Engineer: What is the target, and where on it is the site?

Analyst: It is the biotin carboxyl carrier protein of acetyl-CoA carboxylase from Paenibacillus. The site is a patch of strands and loops in the C-terminal half of the chain.

Engineer: Here is the target: MNASELKEIIQIVIQAPIEQFSLEYETVKLSISKRSLPVSSEENLPSESGYHSKPLMVPHHLERDTQVGTIAAEPESAAPIEIASPTVGIFYSSAEPGEDPLIRVGDSVTETTVVGIVEAMKLFNEIQAGINGVITEILIESGQLVQYDQPLFLVKPVGV

And the starting design, a 66-residue helical minibinder: SSAELLRFIYEIFKKRLEQVDSIEDAYILQGQYYRLVKRIAASSEERREFYRKFRELMKEWKRRNQ

Here is the predicted structure of the unmutated complex.
């Protein structure tokens, strides 16, 4: 977990209608309290310091066998790829009001296929698929405000 | 685990939607939380699951506020 992700989680928790929040995730312990109470030390910084009971480094390979017996199978199947918004604005699924959507689930697309339009300040930006594949999911609705880098579509790549 | 974190974030999104009165603000929250799912999920299956969960919350919000 990097600092940017942590910052966003903190912002979300601060704005949420909750009084206290505790999270243990990987090696991170996060505790947030939004209310000031006349209470002495409810919060401890427990545990992660003070494990210096073994100052000796033992570079020990605790492998049960010394041969490389791992199956080196890399996943290379057609995991869906996201088409994200290139800008903030209002998403439209068709080029003109009342027209059919440019793209439906199950449609084939190429790198240059226009899948939607994002309007910002009366400027219309066409969104190209950017990949050859098949649309598997549509994550947004026409008329919806979208943000920079927000996922809009899922595409299953083809030809690979 | 990423799933535990995402389930917690889902509950926060649900509660924040209860405090929102406009569709514009609801869409802003959805975009923020979609981007969190994108960054936190450990697999494409986990991303699809939580994108679906968040879409269902938006549908319910729209139904209540129509």
């Amino acid at each position: 977990m990097n600092a940017s992700e942590l910052k966003e989680i903190i912002q979300i928790v601060i704005q949420a209608p909750i009084e206290q929040f505790s999270l243990e995730y990987e090696t991170v312990k996060l505790s947030i309290s939004k209310r000031s109470l006349p209470v002495s030390s409810e919060e401890n910084l427990p545990s992660e310091s003070g494990y210096h009971s073994k100052p000796l480094m033992v570079p020990h390979h605790l492998e049960r066998d010394t041969q490389v017996g791992t199956i080196a199978a890399e996943p290379e199947s057609a995991a869906p790829i996201e088409i994200a918004s290139p800008t903030v604005g209002i998403f439209y699924s068709s080029a003109e009001p009342g027209e059919d959507p440019l793209i439906r689930v199950g449609d084939s697309v190429t790198e240059t296929t226009v899948v939607g339009i994002v309007e910002a300040m009366k400027l219309f930006n066409e969104i190209q698929a950017g990949i050859n594949g098949v649309i598997t999911e549509i994550l947004i609705e026409s008329g919806q405000l979208v943000q920079y880098d927000q996922p809009l579509f899922l595409v299953k790549p083809v030809g690979v | 685990s990423s799933a535990e974190l995402l389930r917690f974030i889902y509950e926060i999104f649900k509660k924040r939607l209860e405090q929102v009165d406009s569709i514009e603000d609801a869409y802003i929250l959805q975009g923020q939380y979609y981007r969190l799912v994108k960054r936190i999920a450990a697999s494409s299956e986990e991303r699809r699951e939580f994108y679906r969960k968040f879409r269902e919350l938006m549908k319910e919000w729209k139904r209540r506020n129509q």

Analyst: Every structure and binding effect we discuss is a computed prediction, not a measurement. The starting design has no reliable docked position.

Engineer: With I12K, Q32D and L36Y, does the binder become less sticky toward the target?

Analyst: No, it is predicted to become stickier, and this mutant becomes the current lead. On the binder's second helix, Asp32 hydrogen-bonds to target Gln147 and Tyr36 rests against target Ile12. Lys12, on the first helix, only grazes target Gln15. The three arrive together, so none can take the credit alone.

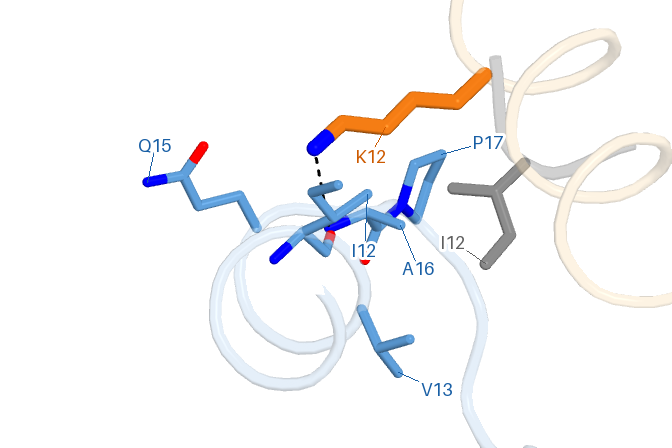
I12K near target Gln15 and Ala16, with the old side chain gray, the new one orange and target residues blue. Each close-up shows one of several predicted models, with close polar atoms joined by dashes; the discussion ignores those that don't recur across predictions.

Engineer: Is complex formation favoured or disfavoured by S2P?

Analyst: Neither; it is predicted to be essentially unaffected, so the current lead stays. Ser2, at the start of the first helix, just brushes target Leu23, and proline makes no lasting contact. There seems little to lose here.

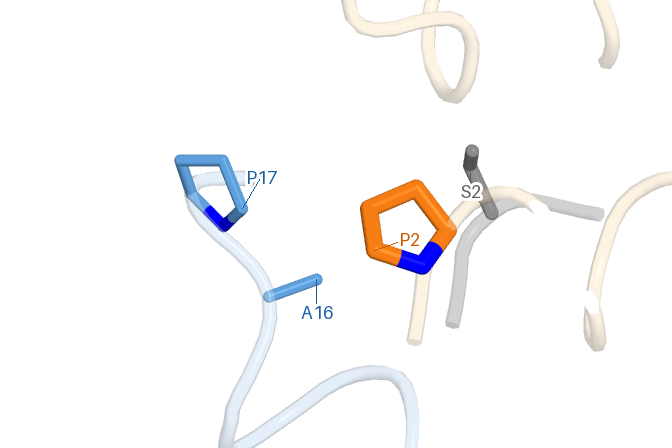
S2P with target Ala16 and Pro17.

Engineer: Should Y51V be considered a gain-of-binding mutant?

Analyst: No, the predicted loss is large, with no dependable pose left. Tyr51, on the binder's third helix, hydrogen-bonds to target Glu82 and lies against that residue, Leu139, Pro151 and Leu154. Valine has neither the ring's reach nor its hydroxyl, so it probably removes an anchor.

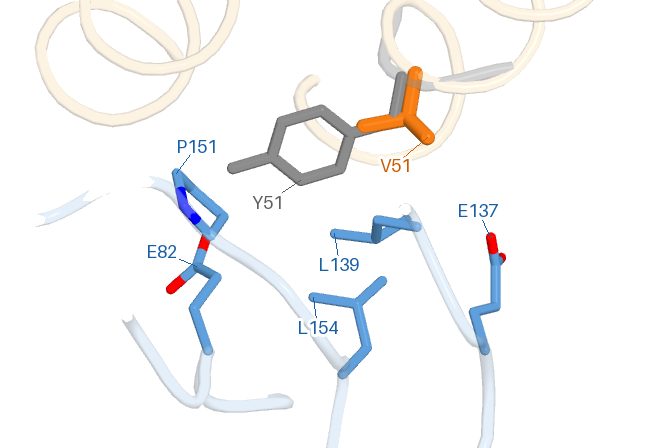
Y51V with target Glu82, Leu139, Pro151 and Leu154.

Engineer: Would swapping the current lead for F8Y with Q30T improve our hit?

Analyst: No, that is a predicted setback, and the docking becomes uncertain. Binder Phe8 sits against target Ile12, Val13, Ala16 and Ile18, while binder Gln30 hydrogen-bonds to target Gln144. A hydroxyl may suit that greasy patch poorly, or threonine may be too short for the bond.

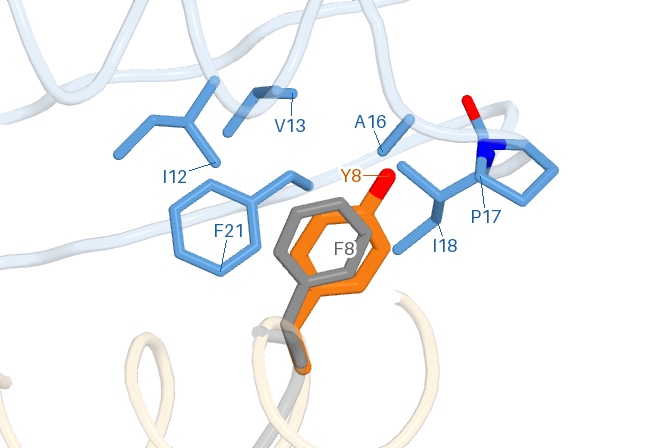
F8Y with target Ile12, Val13, Ala16 and Ile18.

Engineer: Does the binder bind better with I9S?

Analyst: Yes, better in the prediction, making this the current lead. Binder Ile9 leans on target Ile12, whereas serine has no stable partner. The binder repositions, its Leu5 leaving target Ile9 and Phe21, and its Lys38 no longer packing against target Glu82. Lost contacts alone don't explain a gain.

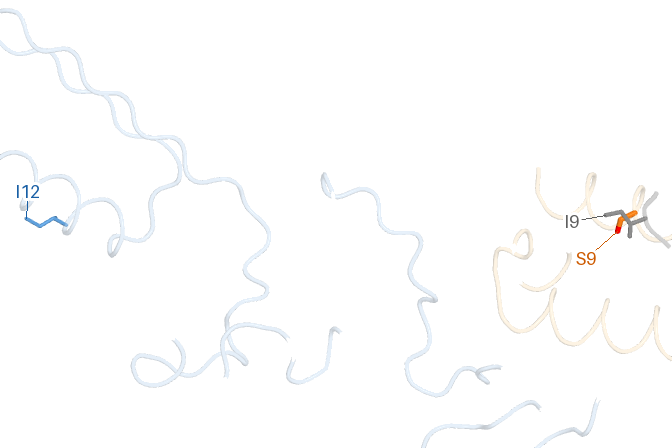
I9S with target Ile12.

Engineer: With Q19R, R35L and K53A, is the binder less sticky?

Analyst: Yes, far less in the model, which finds no convincing pose. Binder Gln19 and Lys53 have no regular partners. Its Arg35, on the second helix, hydrogen-bonds to target Gln147 and the Tyr148 backbone, and lies along Gln147, Asp149 and Gln150. Leucine cannot form those bonds, but this mutant doesn't isolate their importance.

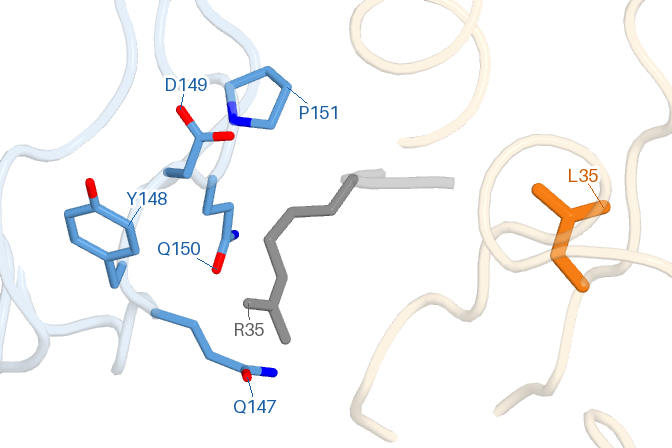
R35L with the target loop from Gln147 to Pro151.

Engineer: Do D32Q, K38R and K59R favour complex formation?

Analyst: No, it is predicted to be disfavoured. Asp32's hydrogen bond to target Gln147 gives way to faint contact with that residue and Ala16. Arg38 keeps lysine's salt bridge to target Asp149 and adds one to Glu82, while position 59 stays out of contact. The shifted binder also pairs its Arg52 with target Glu137. Extra salt bridges evidently don't guarantee a gain.

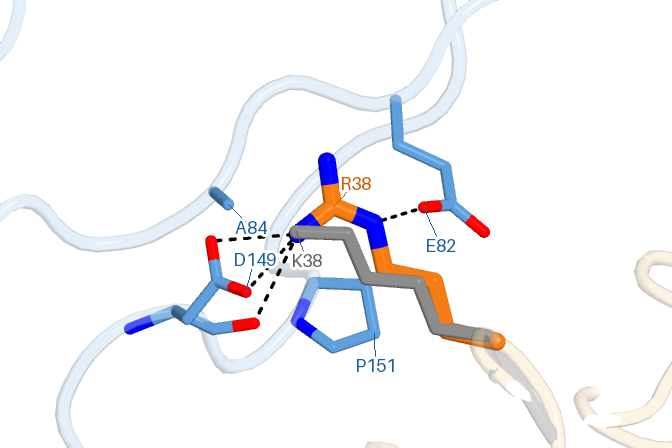
K38R with target Glu82, Asp149 and Pro151.

Engineer: Is F8L with Y27S and R35L a gain-of-binding mutant?

Analyst: Yes, it gains predicted binding and becomes the current lead. Position 8 is by now off the interface. On the second helix, Tyr27's hydrogen bond to target Glu141 gives way to one from serine to Gln144. Leu35 loses arginine's bonds but still covers target Gln147, Asp149 and Gln150, so those bonds are dispensable here. As the binder resettles, its Lys38 gains a salt bridge to target Glu82 and a hydrogen bond to the Asp149 backbone.

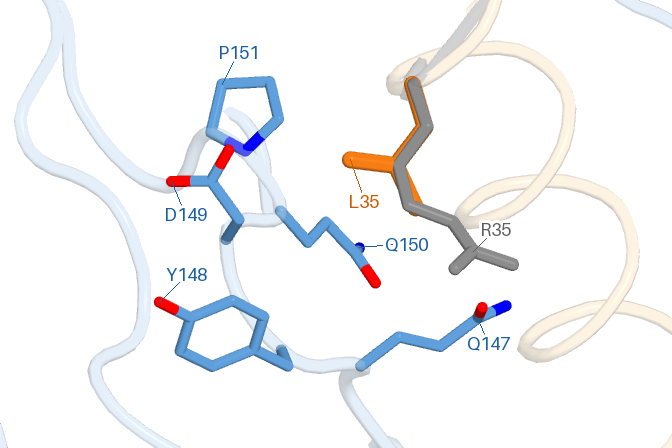
R35L with target Gln147, Tyr148, Asp149 and Gln150.

Engineer: Would moving to I23L with R48T improve our hit?

Analyst: Yes, a predicted improvement, and it takes over as the current lead. Leu23 just reaches target Gly143 and Gln144, where isoleucine had no contact. On the third helix, Thr48 keeps arginine's contact with target Leu154 but gives up Pro80. Binder Ser27 now meets target Leu145, so the benefit may lie in the adjusted fit.

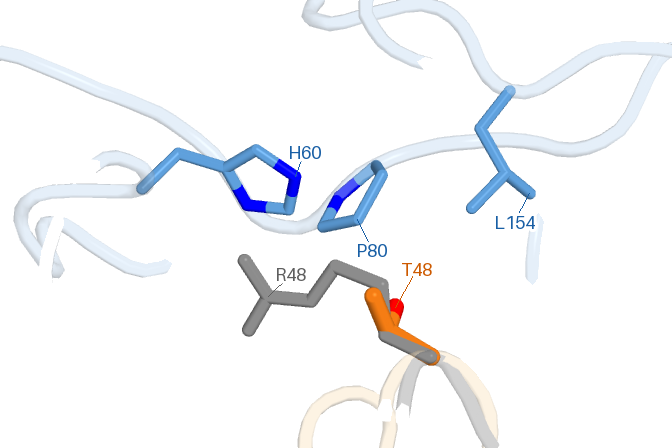
R48T with target Pro80 and Leu154.

Engineer: Does it bind better with S27M, Y34V and L35W?

Analyst: No, much worse by prediction, with no trustworthy docking. All three sit on the second helix's binding face. Methionine forfeits Ser27's hydrogen bond to target Gln144. Valine lacks Tyr34's hydroxyl, which bonds to the target's Leu139 backbone, and its ring, which covers Leu139, Gln150 and Pro151. Tryptophan may crowd the loop beneath Leu35. Any of these could be responsible.

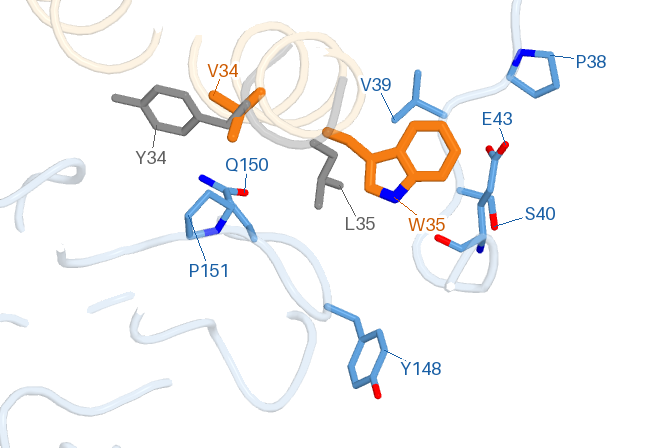
L35W and Y34V with target Tyr148, Gln150 and Pro151.

Engineer: Does I28F make the binder less sticky?

Analyst: No, stickier according to the model, and this is now the current lead. Ile28, on the second helix, touches target Leu145 and hydrogen-bonds through its backbone to Gln147. Phenylalanine keeps both and also lies against Gln147. The broader ring plausibly buries more surface.

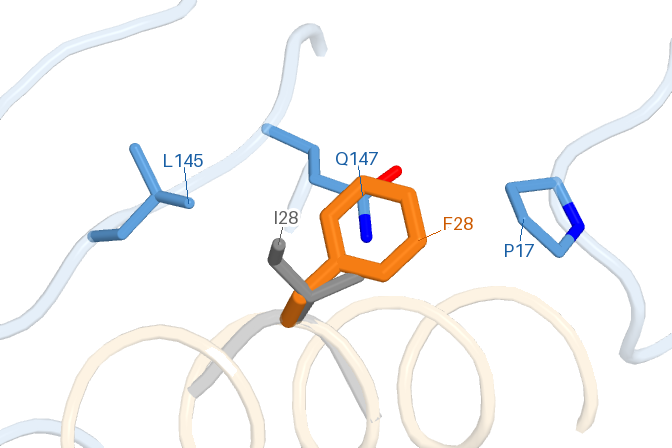
I28F with target Leu145 and Gln147.

Engineer: Is complex formation favoured by K15R, E24I and D32Q?

Analyst: It is strongly disfavoured in the prediction, and no pose holds up. Binder Lys15 has no lasting contact, its Glu24 skims target Leu145, and its Asp32 hydrogen-bonds to target Gln147. These few contacts don't readily explain so large a loss.

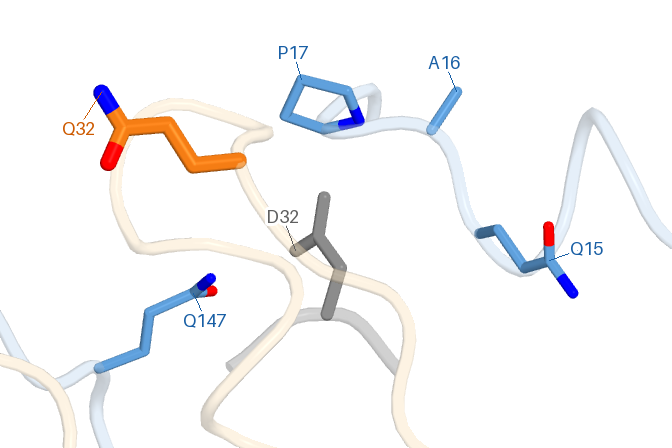
D32Q with target Gln15, Ala16 and Gln147.

Engineer: Does L23Q count as a gain of binding?

Analyst: No, it loses predicted binding. Binder Leu23 lightly touches target Gly143 and Gln144, and glutamine reaches only the latter. The pose moves, and binder Ser27 stops packing against target Gln144. Leucine may help seat this end of the second helix.

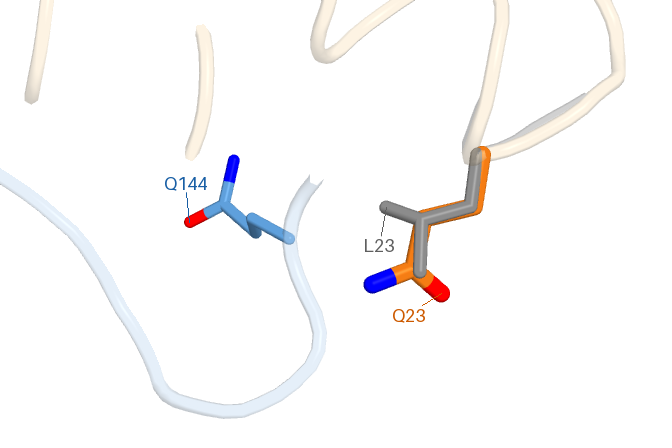
L23Q with target Gln144.

Engineer: Would E24R with D32N and Y36E improve on the current lead?

Analyst: No, it is predicted to be a lateral change. Arg24 skims target Leu145 as glutamate does, Asn32 preserves the hydrogen bond to target Gln147, and position 36 has no partner either way. The charges at these positions seem to matter little.

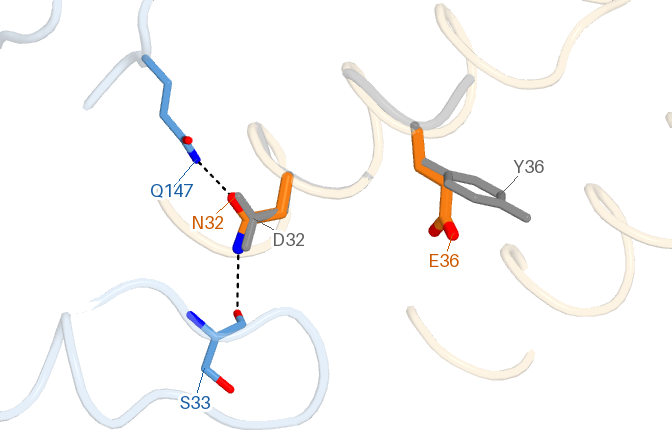
D32N and Y36E with target Ser33 and Gln147.

Engineer: Does the binder bind better with E4L and R55Y?

Analyst: No, computed binding is about the same. Leu4 gains contact with target Glu8 and Ile9. On the third helix, Arg55's salt bridge to target Glu137 and bond to the Ile138 backbone give way to tyrosine lying along Leu139, Ile140 and Glu141, hydrogen-bonding to the last. Binder Lys62 stops packing against target Glu141. Gains and losses may cancel.

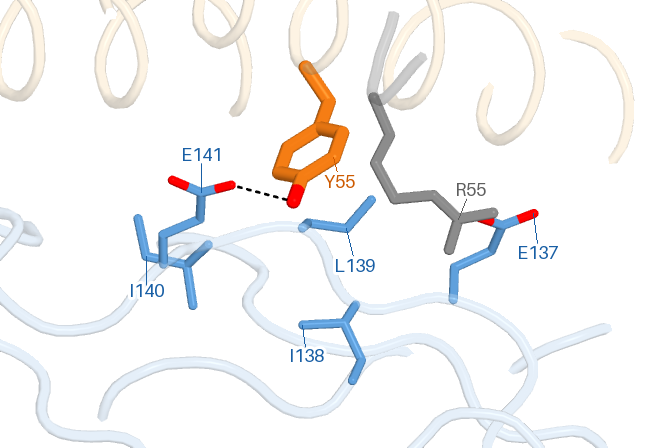
R55Y with target Glu137 through Glu141.

Engineer: Is the binder less sticky with K15R alone?

Analyst: No, it is predicted to be about equally sticky. Neither side chain at this first-helix position engages the target, and the charge is conserved.

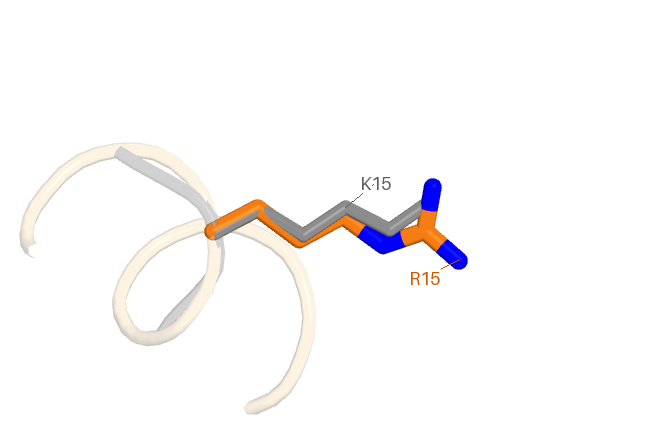
K15R, with no target residue near enough to draw.

Engineer: Do E4A, F28W and S44N favour complex formation?

Analyst: Predicted formation is about unchanged. Position 4 stays out of contact. Trp28 retains phenylalanine's contacts and adds target Val88, while Asn44 sits more firmly than serine on target Ala79 and Pro80. There seems to be room for a larger ring, but the added contacts bring no net benefit.

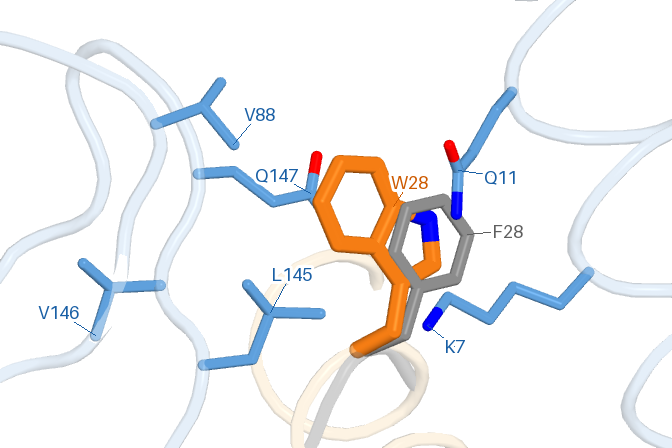
F28W with target Val88, Leu145 and Gln147.

Engineer: Is L8K with F28Q and K38L a gain-of-binding mutant?

Analyst: No, predicted binding drops sharply, and the binder has no clear placement. Its Leu8 has no partner, but glutamine removes Phe28's ring from target Leu145 and Gln147, and leucine cannot form Lys38's salt bridges to target Glu82 and Asp149. Those two replacements are the likelier causes.

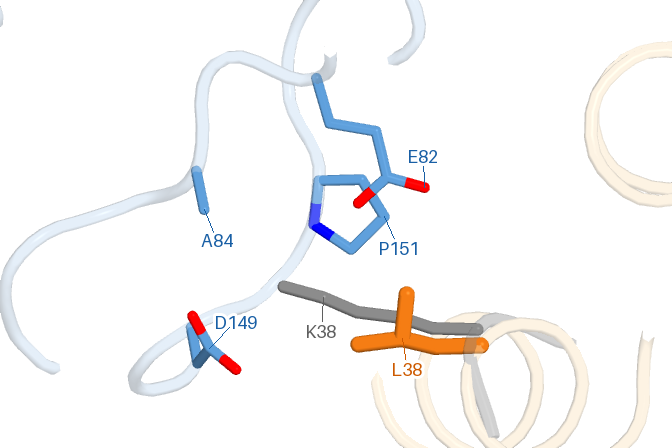
K38L with target Glu82, Asp149 and Pro151.

Engineer: Would swapping to D32Q alone improve our hit?

Analyst: No, the prediction is a sideways move. Glutamine rests against target Gln147 instead of hydrogen-bonding to it, so Asp32's bond looks optional here. Since K15R alone is also neutral, their large loss alongside E24I points to that replacement or to the combination.

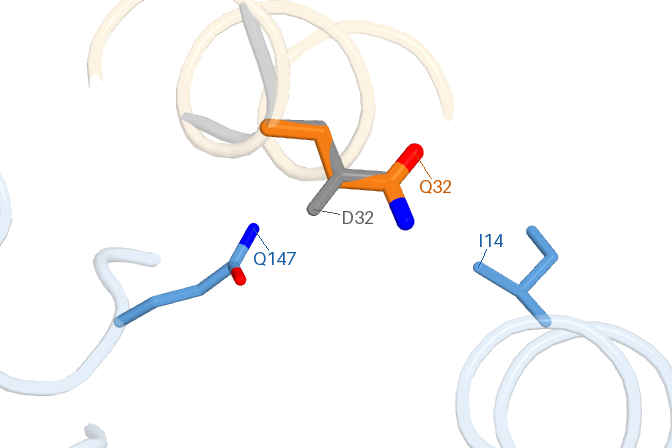
D32Q with target Ile14 and Gln147.

Engineer: Which design is best overall?

Analyst: The I28F mutant, which also carries F8L, I9S, I12K, I23L, Y27S, Q32D, R35L, L36Y and R48T. Its predicted binding is far better than the start's, and its interface is confidently modelled.

Its sequence is: SSAELLRLSYEKFKKRLEQVDSLEDASFLQGDYYLYVKRIAASSEERTEFYRKFRELMKEWKRRNQ

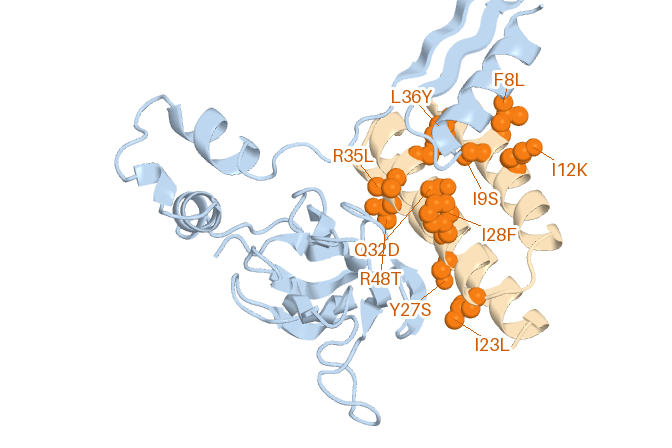
The final complex, with the target pale blue, the binder pale orange and side chains that differ from the start as orange spheres.

Engineer: What does this target want from a binder?

Analyst: The predictions favour an interface carried by the second and third helices. The best-supported choices are tyrosine at binder position 51, over target Leu139, Pro151 and Leu154 and bonded to Glu82; an aromatic ring at 28, over target Leu145 and Gln147; and leucine at 23.

With less direct evidence, they favour binder Ser27 and Gln30 hydrogen-bonding to target Gln144, binder Tyr34 and Leu35 covering the loop around target Gln150, and binder Thr48 against target Leu154. Positive side chains meet the acidic rim: binder Lys38 with target Glu82 and Asp149, Arg47 with Glu82, Arg52 and Arg55 with Glu137, and Lys62 with Glu141. Position 32 accepts aspartate, asparagine or glutamine.

The predictions argue against valine at 51, glutamine at 23, isoleucine rather than serine at 9, and replacing several core contact residues at once. More contacts do not by themselves mean better predicted binding.